# A minibinder against human coagulation factor V

The starting design is a 67-residue minibinder that rests its first and third helices against a plastocyanin-like domain of human coagulation factor V. Every structure and binding effect described here, however plausible, is computed rather than measured.

Target sequence: QLRQFYVAAQGISWSYRPEPTNSSLNLSVTSFKKIVYREYEPYFKKEKPQSTISGLLGPTLYAEVGDIIKVHFKNKADKPLSIHPQGIRYSKLSEGASYLDHTFPAEKMDDAVAPGREYTYEWSISEDSGPTHDDPPCLTHIYYSHENLIEDFNSGLIGPLLIC

Starting design: DEYEELFQNMIEMLEEAIKEHPKNDTSEADRQIKYLKKLKKNHKGKYSDDKLLEIMRGFVKVMLKFQ

Predicted starting complex, target first:
């Protein structure tokens, strides 16, 4: 089945403090600039309501084995970013995240999406990415920006990919 | 150190999730926090990208319990 998602990377101001009282101006010091994934209605018409906790974790993207996923990605942030799945080729998880079998080193620059630009990724969900007899009904994978893994995660660029 | 920052951010997100969902079973989150604190304290060097992604995957799996 074909599934389509509209996902943007966008900046937010984030504070880990749940304190409702602004008894000092320290909230501006404890607020962090984050870049997070957010899901939109088709053609980025309107941002969809968030259903995740705290608002940092990206939208849960759902797929079933045999699906093709088109991720329409828009970079609303101020640096080059990407959106890539980990674990789509489940048998390759033990081999690492390097899935680029052909021309991929030259095409890695094509994976980065410049600020203000859009790109449509296509992910094929093979049987080896899905649950086996001994697994739960769905497996939790992630999607992330791999331009600078630690920096991008610390910005908030991570979300769940459920493969059922 | 960027690894300490990474693990601390994961810990704080889990702690916030527990606060926001006070009736949820927290046992998996508590175990994940203990694990991340151990990583934060004891890391000795650079992790491979594969190892980092597996740590991140485990973190996300626990976070999903609080939807």
């Amino acid at each position: 089945q074909l599934r389509q998602f509209y996902v943007a990377a966008q900046g937010i101001s984030w504070s880990y403090r749940p304190e409702p009282t602004n008894s000092s101006l320290n909230l501006s010091v404890t607020s962090f600039k984050k870049i997070v994934y957010r899901e939109y209605e088709p053609y980025f018409k309107k941002e969809k309501p968030q259903s995740t906790i705290s608002g940092l974790l990206g939208p849960t993207l759902y797929a079933e084995v045999g699906d093709i996923i088109k991720v329409h990605f828009k970079n609303k942030a101020d640096k080059p970013l990407s959106i890539h799945p980990q674990g789509i080729r489940y048998s390759k998880l033990s081999e690492g995240a390097s899935y680029l079998d052909h021309t991929f080193p030259a095409e890695k620059m094509d994976d980065a999406v410049a600020p203000g630009r859009e790109y449509t990724y296509e992910w094929s969900i093979s049987e080896d990415s899905g649950p086996t007899h001994d697994d739960p009904p769905c497996l939790t994978h992630i999607y992330y920006s791999h331009e600078n893994l630690i920096e991008d995660f610390n910005s908030g660029l991570i979300g769940p990919l459920l493969i059922c | 150190d960027e690894y300490e920052e990474l693990f601390q951010n994961m810990i704080e997100m889990l702690e916030e999730a527990i606060k926001e969902h006070p009736k949820n079973d927290t046992s998996e989150a508590d175990r994940q926090i203990k694990y991340l604190k151990k990583l934060k304290k004891n890391h000795k060097g650079k992790y491979s990208d594969d190892k980092l992604l597996e740590i991140m995957r485990g973190f996300v799996k626990v976070m999903l319990k609080f939807q």

Helix 1 runs from target Ile150, Phe153 and Asn154 toward target Tyr16, Leu56 and Ile53. Helix 3 covers a largely hydrophobic surface that includes target Ile142, Leu149, Ile158 and Pro160. Residues belong to the binder unless marked as the target's.

## Along the two contact helices

Q: How does E2W, E16P, A17Y and E20S, a mutant confined to helix 1, compare with the start?

A: It scores about the same, so the start is retained. Trp2 adds contacts with target Glu151 and Asn154, Pro16 meets target Pro18, and Tyr17 stays on target Ile53, which Ser20 no longer reaches. The extra contacts bring no net predicted gain.

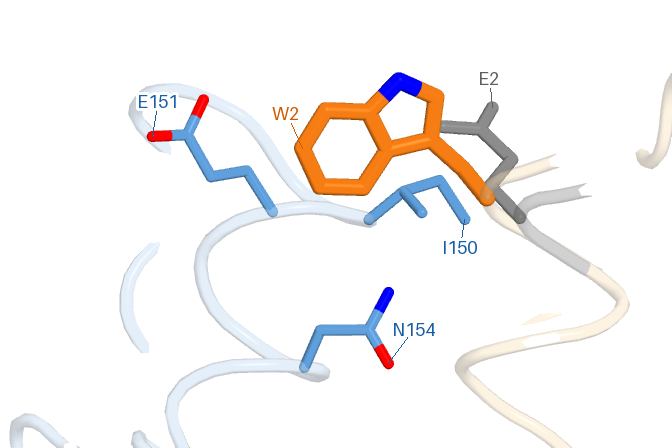
E2W beside target Ile150, Glu151 and Asn154, with the old side chain gray, the new one orange and target residues blue. Dashes in these pictures mark polar contacts in a single prediction; the discussion ignores those that don't recur across predictions.

Q: What follows from E2I and E20F in helix 1, with L53Y and R57I in helix 3?

A: The modelled interaction hardly changes, and the mutant is dropped. Tyr53 gains a hydrogen bond to target Tyr144, while Ile57 loses arginine's bond to the backbone of target Thr140, possibly an even trade.

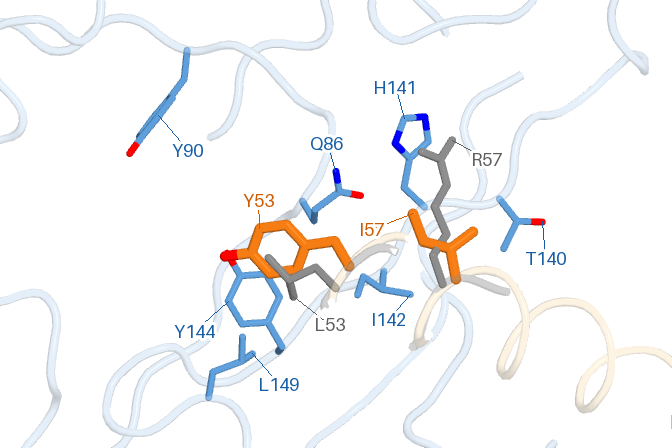
L53Y and R57I near target Thr140, Ile142 and Tyr144.

Q: Do N9H and M10V in helix 1, plus M63L in helix 3, make a difference?

A: Very little in silico, so the start stays. Val10 loses methionine's contact with target Phe153, and Leu63 only grazes target Ile53. Gains elsewhere, including Leu6 against target Ile150, may offset the shorter reach.

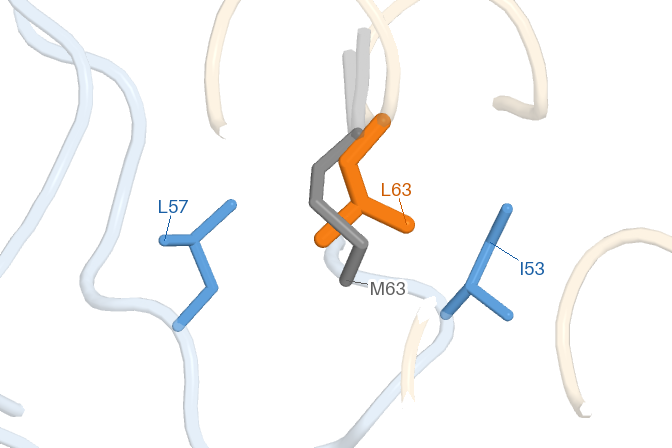
M63L with target Ile53 and Leu57.

## Around binder positions 16 and 57

Q: What happens with E5D and E16Y in helix 1 and R57N in helix 3?

A: The combination is computed to be favorable and becomes the best design so far. Where Glu16 only brushes the surface, tyrosine lies against target Trp14, Tyr16, Ser54 and Leu56, a patch chemically suited to a ring. Asn57 gives up target Ile142 but keeps the bond to target Thr140 and adds one to target Gln86. Asp5 draws back from target Asn154. No single mutation can be credited.

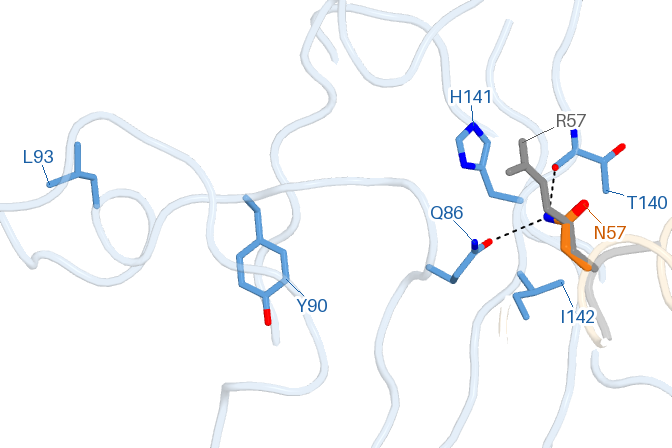
R57N near target Gln86, Thr140 and Ile142.

Q: What about H21R in a loop, S27T in helix 2, and D49E and N57R in helix 3?

A: This mutant scores level with the best design so far and is set aside. Arg21 adds a hydrogen bond to target Thr52. Against that, Arg57 loses the bond to target Gln86, and Glu49 sits near the like charge of target Glu107.

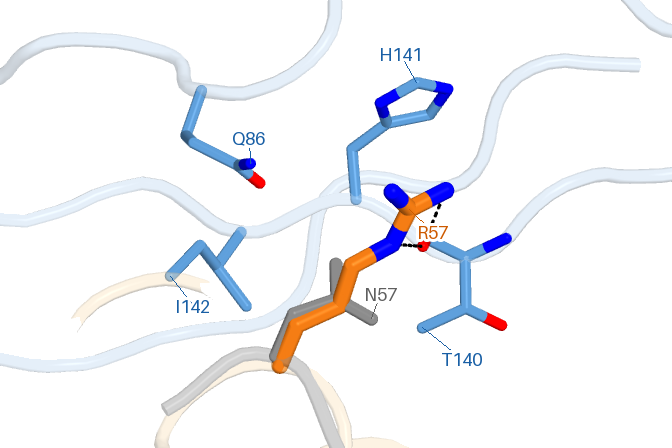
N57R near target Gln86, Thr140 and Ile142.

Q: How do M13Q and Y16E in helix 1 fare alongside D49E and M56R in helix 3?

A: The modelled interaction gets much weaker, and the mutant is discarded. Glu16 loses all the ring's steady contacts. Arg56 bonds to the backbone of target Leu149 but brings a charge against target Phe153 and Ile158, probably a costly substitute for nonpolar methionine.

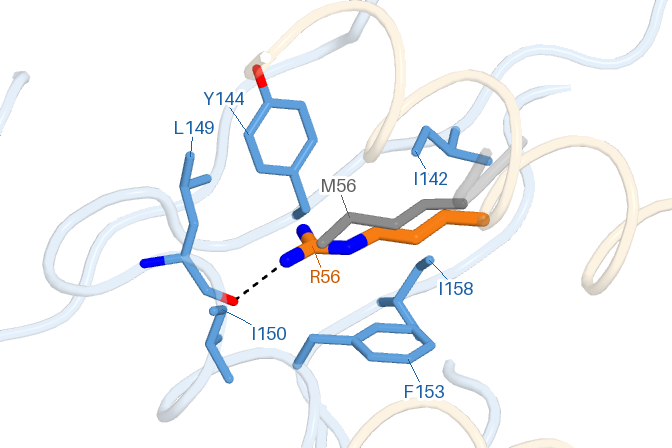
M56R among target Leu149, Phe153 and Ile158.

Q: What if Y16E comes with L6A and A17V, both also in helix 1?

A: The result is computed to be roughly neutral, so nothing is carried forward. Ala6 leaves target Ile150 but makes a backbone hydrogen bond to target Asn154, and Val17 stays on target Ile53. The ring's contacts vanish again, suggesting that Y16E alone does not explain the previous large drop.

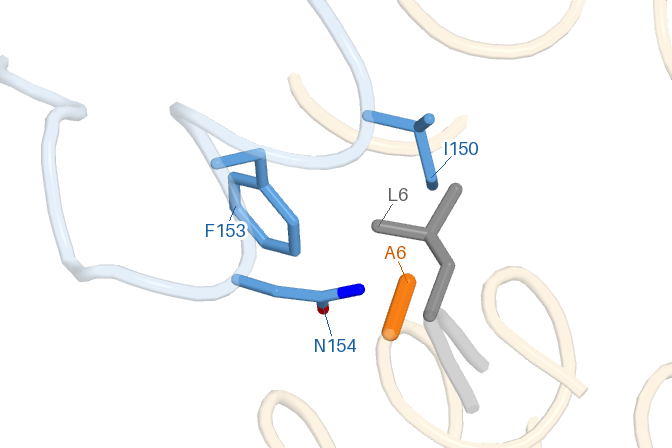
L6A beside target Ile150, Phe153 and Asn154.

## Helix 1 and the target's aromatic patch

Q: What is the effect of E2K, L6I and Y16F, with D50K in helix 3?

A: Predicted binding is about unchanged, and the best design so far stands. Phe16 touches the same target residues as tyrosine, so the hydroxyl appears dispensable. Lys2 and Ile6 preserve their predecessors' contacts, while Lys50 has no lasting partner on the target.

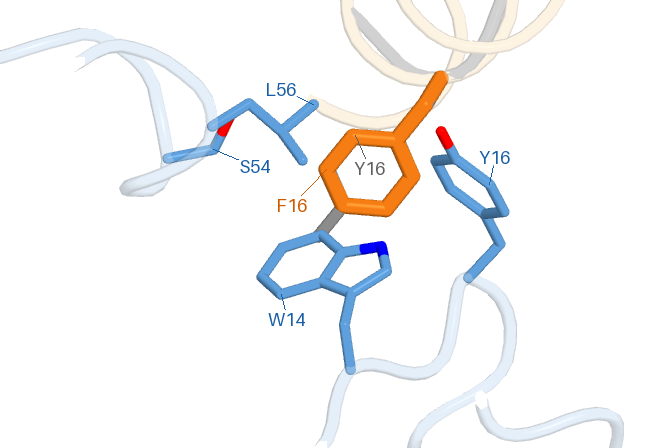
Y16F with target Trp14, Tyr16, Ser54 and Leu56.

Q: How does a mutant carrying E2L, E12K and Y16L perform?

A: It underperforms in silico and is not kept. Of the ring's partners, Leu16 retains only target Trp14. Lys12 still lies on target Tyr16 but reverses the charge there, and Met10 loses target Phe153. Any of these could contribute.

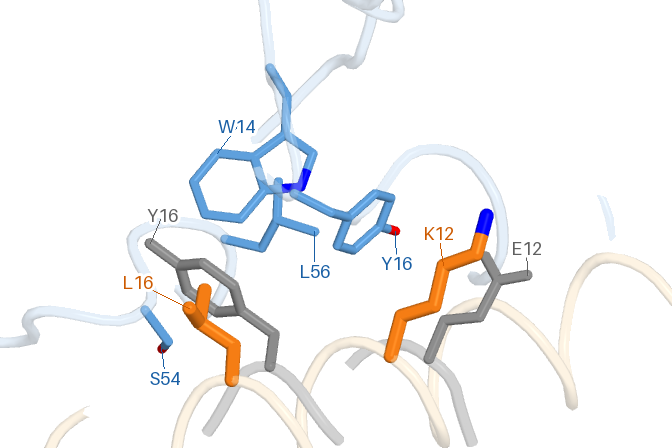
Y16L and E12K near target Trp14, Tyr16 and Leu56.

Q: And Y16L with E12D, the loop mutation N24I, and N57R in helix 3?

A: This mutant roughly ties in the model, leaving the best design so far in place. Leu16 here reaches target Trp14, Tyr16 and Pro18, while Asp12 keeps both its negative charge and its contact. Leucine's cost therefore seems to depend on the accompanying mutations.

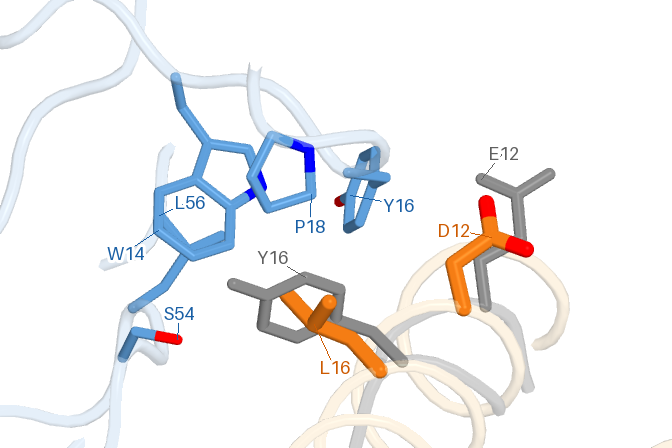
Y16L and E12D near target Trp14, Tyr16 and Pro18.

## Around target Ile53

Q: What comes of M10L in helix 1 with D50E, M63Y and L64N in helix 3?

A: The mutant is far less likely to bind, by the model, and is rejected. Tyr63 gains a bond to the backbone of target Ile53, but Leu10 loses target Phe153, and Asn64 sets a polar amide against target Pro160. Binder Tyr16 also parts from target Trp14, Tyr16 and Ser54, perhaps because the bulkier Tyr63 alters the fit.

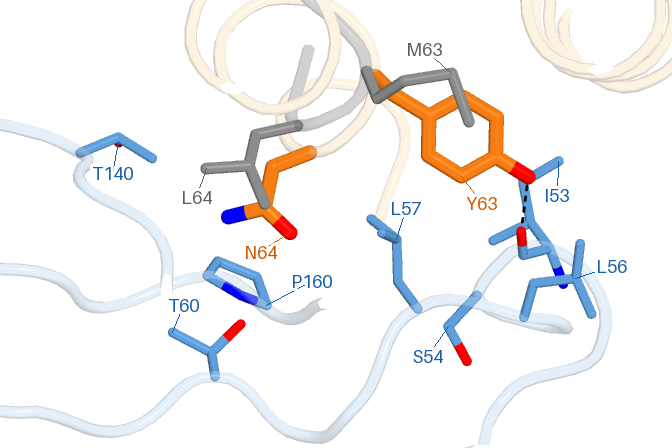
M63Y and L64N with target Ile53, Leu57 and Pro160.

Q: How do D5Y and A17W in helix 1, plus D49I in helix 3, turn out?

A: They score below the best design so far and are left behind. Tyr5 rests on target Asn154 and Trp17 extends to target Ser54, yet binder Tyr16 loses target Ser54 and Leu56. The large indole may crowd its neighbor.

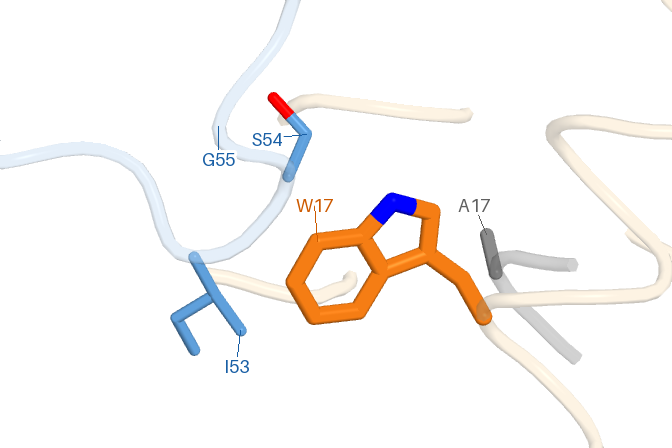
A17W beside target Ile53, Ser54 and Gly55.

## The surface around target Leu149, Ile150 and Phe153

Q: What do E2K and L6M in helix 1 do together with G58R in helix 3?

A: The modelled interaction gets slightly stronger, making this the best design so far. Lys2 and Met6 keep the earlier contacts at target Ile150, Met6 also covers target Phe153, and Arg58 makes no steady contact. Met56 picks up target Ile142, but the contacts do not clearly explain the small gain.

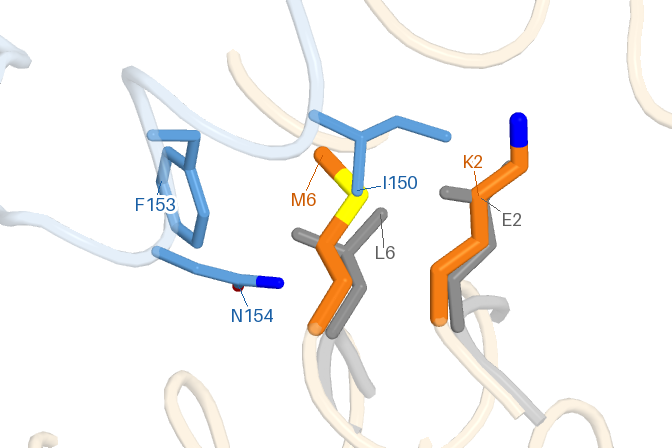
L6M and E2K near target Ile150, Phe153 and Asn154.

Q: What results from M13V in helix 1 with M56L, V60R and K61F in helix 3?

A: The set is computed to be highly unfavorable and is not adopted. The model cannot place this binder reliably, so its contacts are unknown. Val60 ordinarily nestles among target Leu57, Ile142, Ile158 and Pro160, which makes a long, charged arginine there a likely suspect.

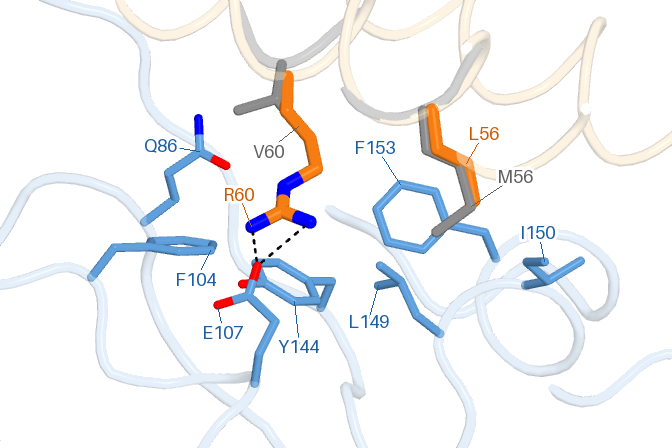
V60R and M56L, with the old binder laid onto the new pose, near target Tyr144, Leu149 and Phe153.

Q: How about E12D and K19R in helix 1, H21R in the loop and L52V in helix 3?

A: This mutant outperforms the best design so far in silico and replaces it. Arg19 hydrogen-bonds to the backbone of target Tyr16, whereas lysine only skims that loop. Asp12, Arg21 and Val52 keep the existing partners, and Lys2 gains a salt bridge with target Glu151. The added polar contacts plausibly help.

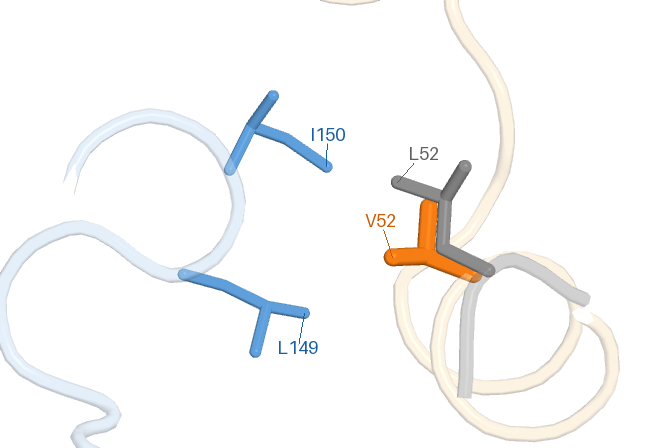
L52V against target Leu149 and Ile150.

## What this target wants from a binder

The overall best design carries E2K, E5D, L6M, E12D, E16Y, K19R, H21R, L52V, R57N and G58R. It scores far above the start, and its interface is predicted with confidence.

Final design: DKYEDMFQNMIDMLEYAIRERPKNDTSEADRQIKYLKKLKKNHKGKYSDDKVLEIMNRFVKVMLKFQ

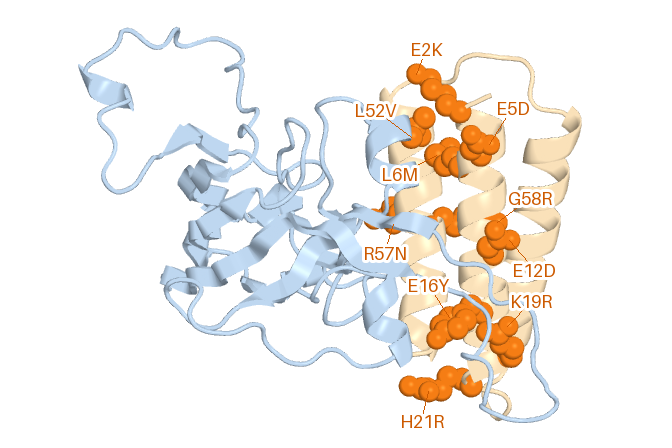
The whole final complex, with the target pale blue, the binder pale orange and side chains that differ from the start as orange spheres.

Because mutations come in groups, preferences at single positions are inferences. The predictions favor a nonpolar center: Met56, Val60 and Leu64 over target Ile142, Leu149, Ile158 and Pro160; Met6, Met10 and Phe59 around target Phe153; and Met13 and Met63 on target Leu56. At position 16, tyrosine or phenylalanine covers the target's aromatic patch, although some combinations manage without a ring.

At the rim, the predictions favor a design with Lys2 near target Glu151, an acidic residue at 12, Arg19 bonding to the target backbone, and Asn57 bridging target Gln86 and Thr140, though arginine is tolerated at 57. They disfavor combinations that put arginine at 56 or 60, pair tyrosine at 63 with asparagine at 64, or place tryptophan at 17 beside binder Tyr16.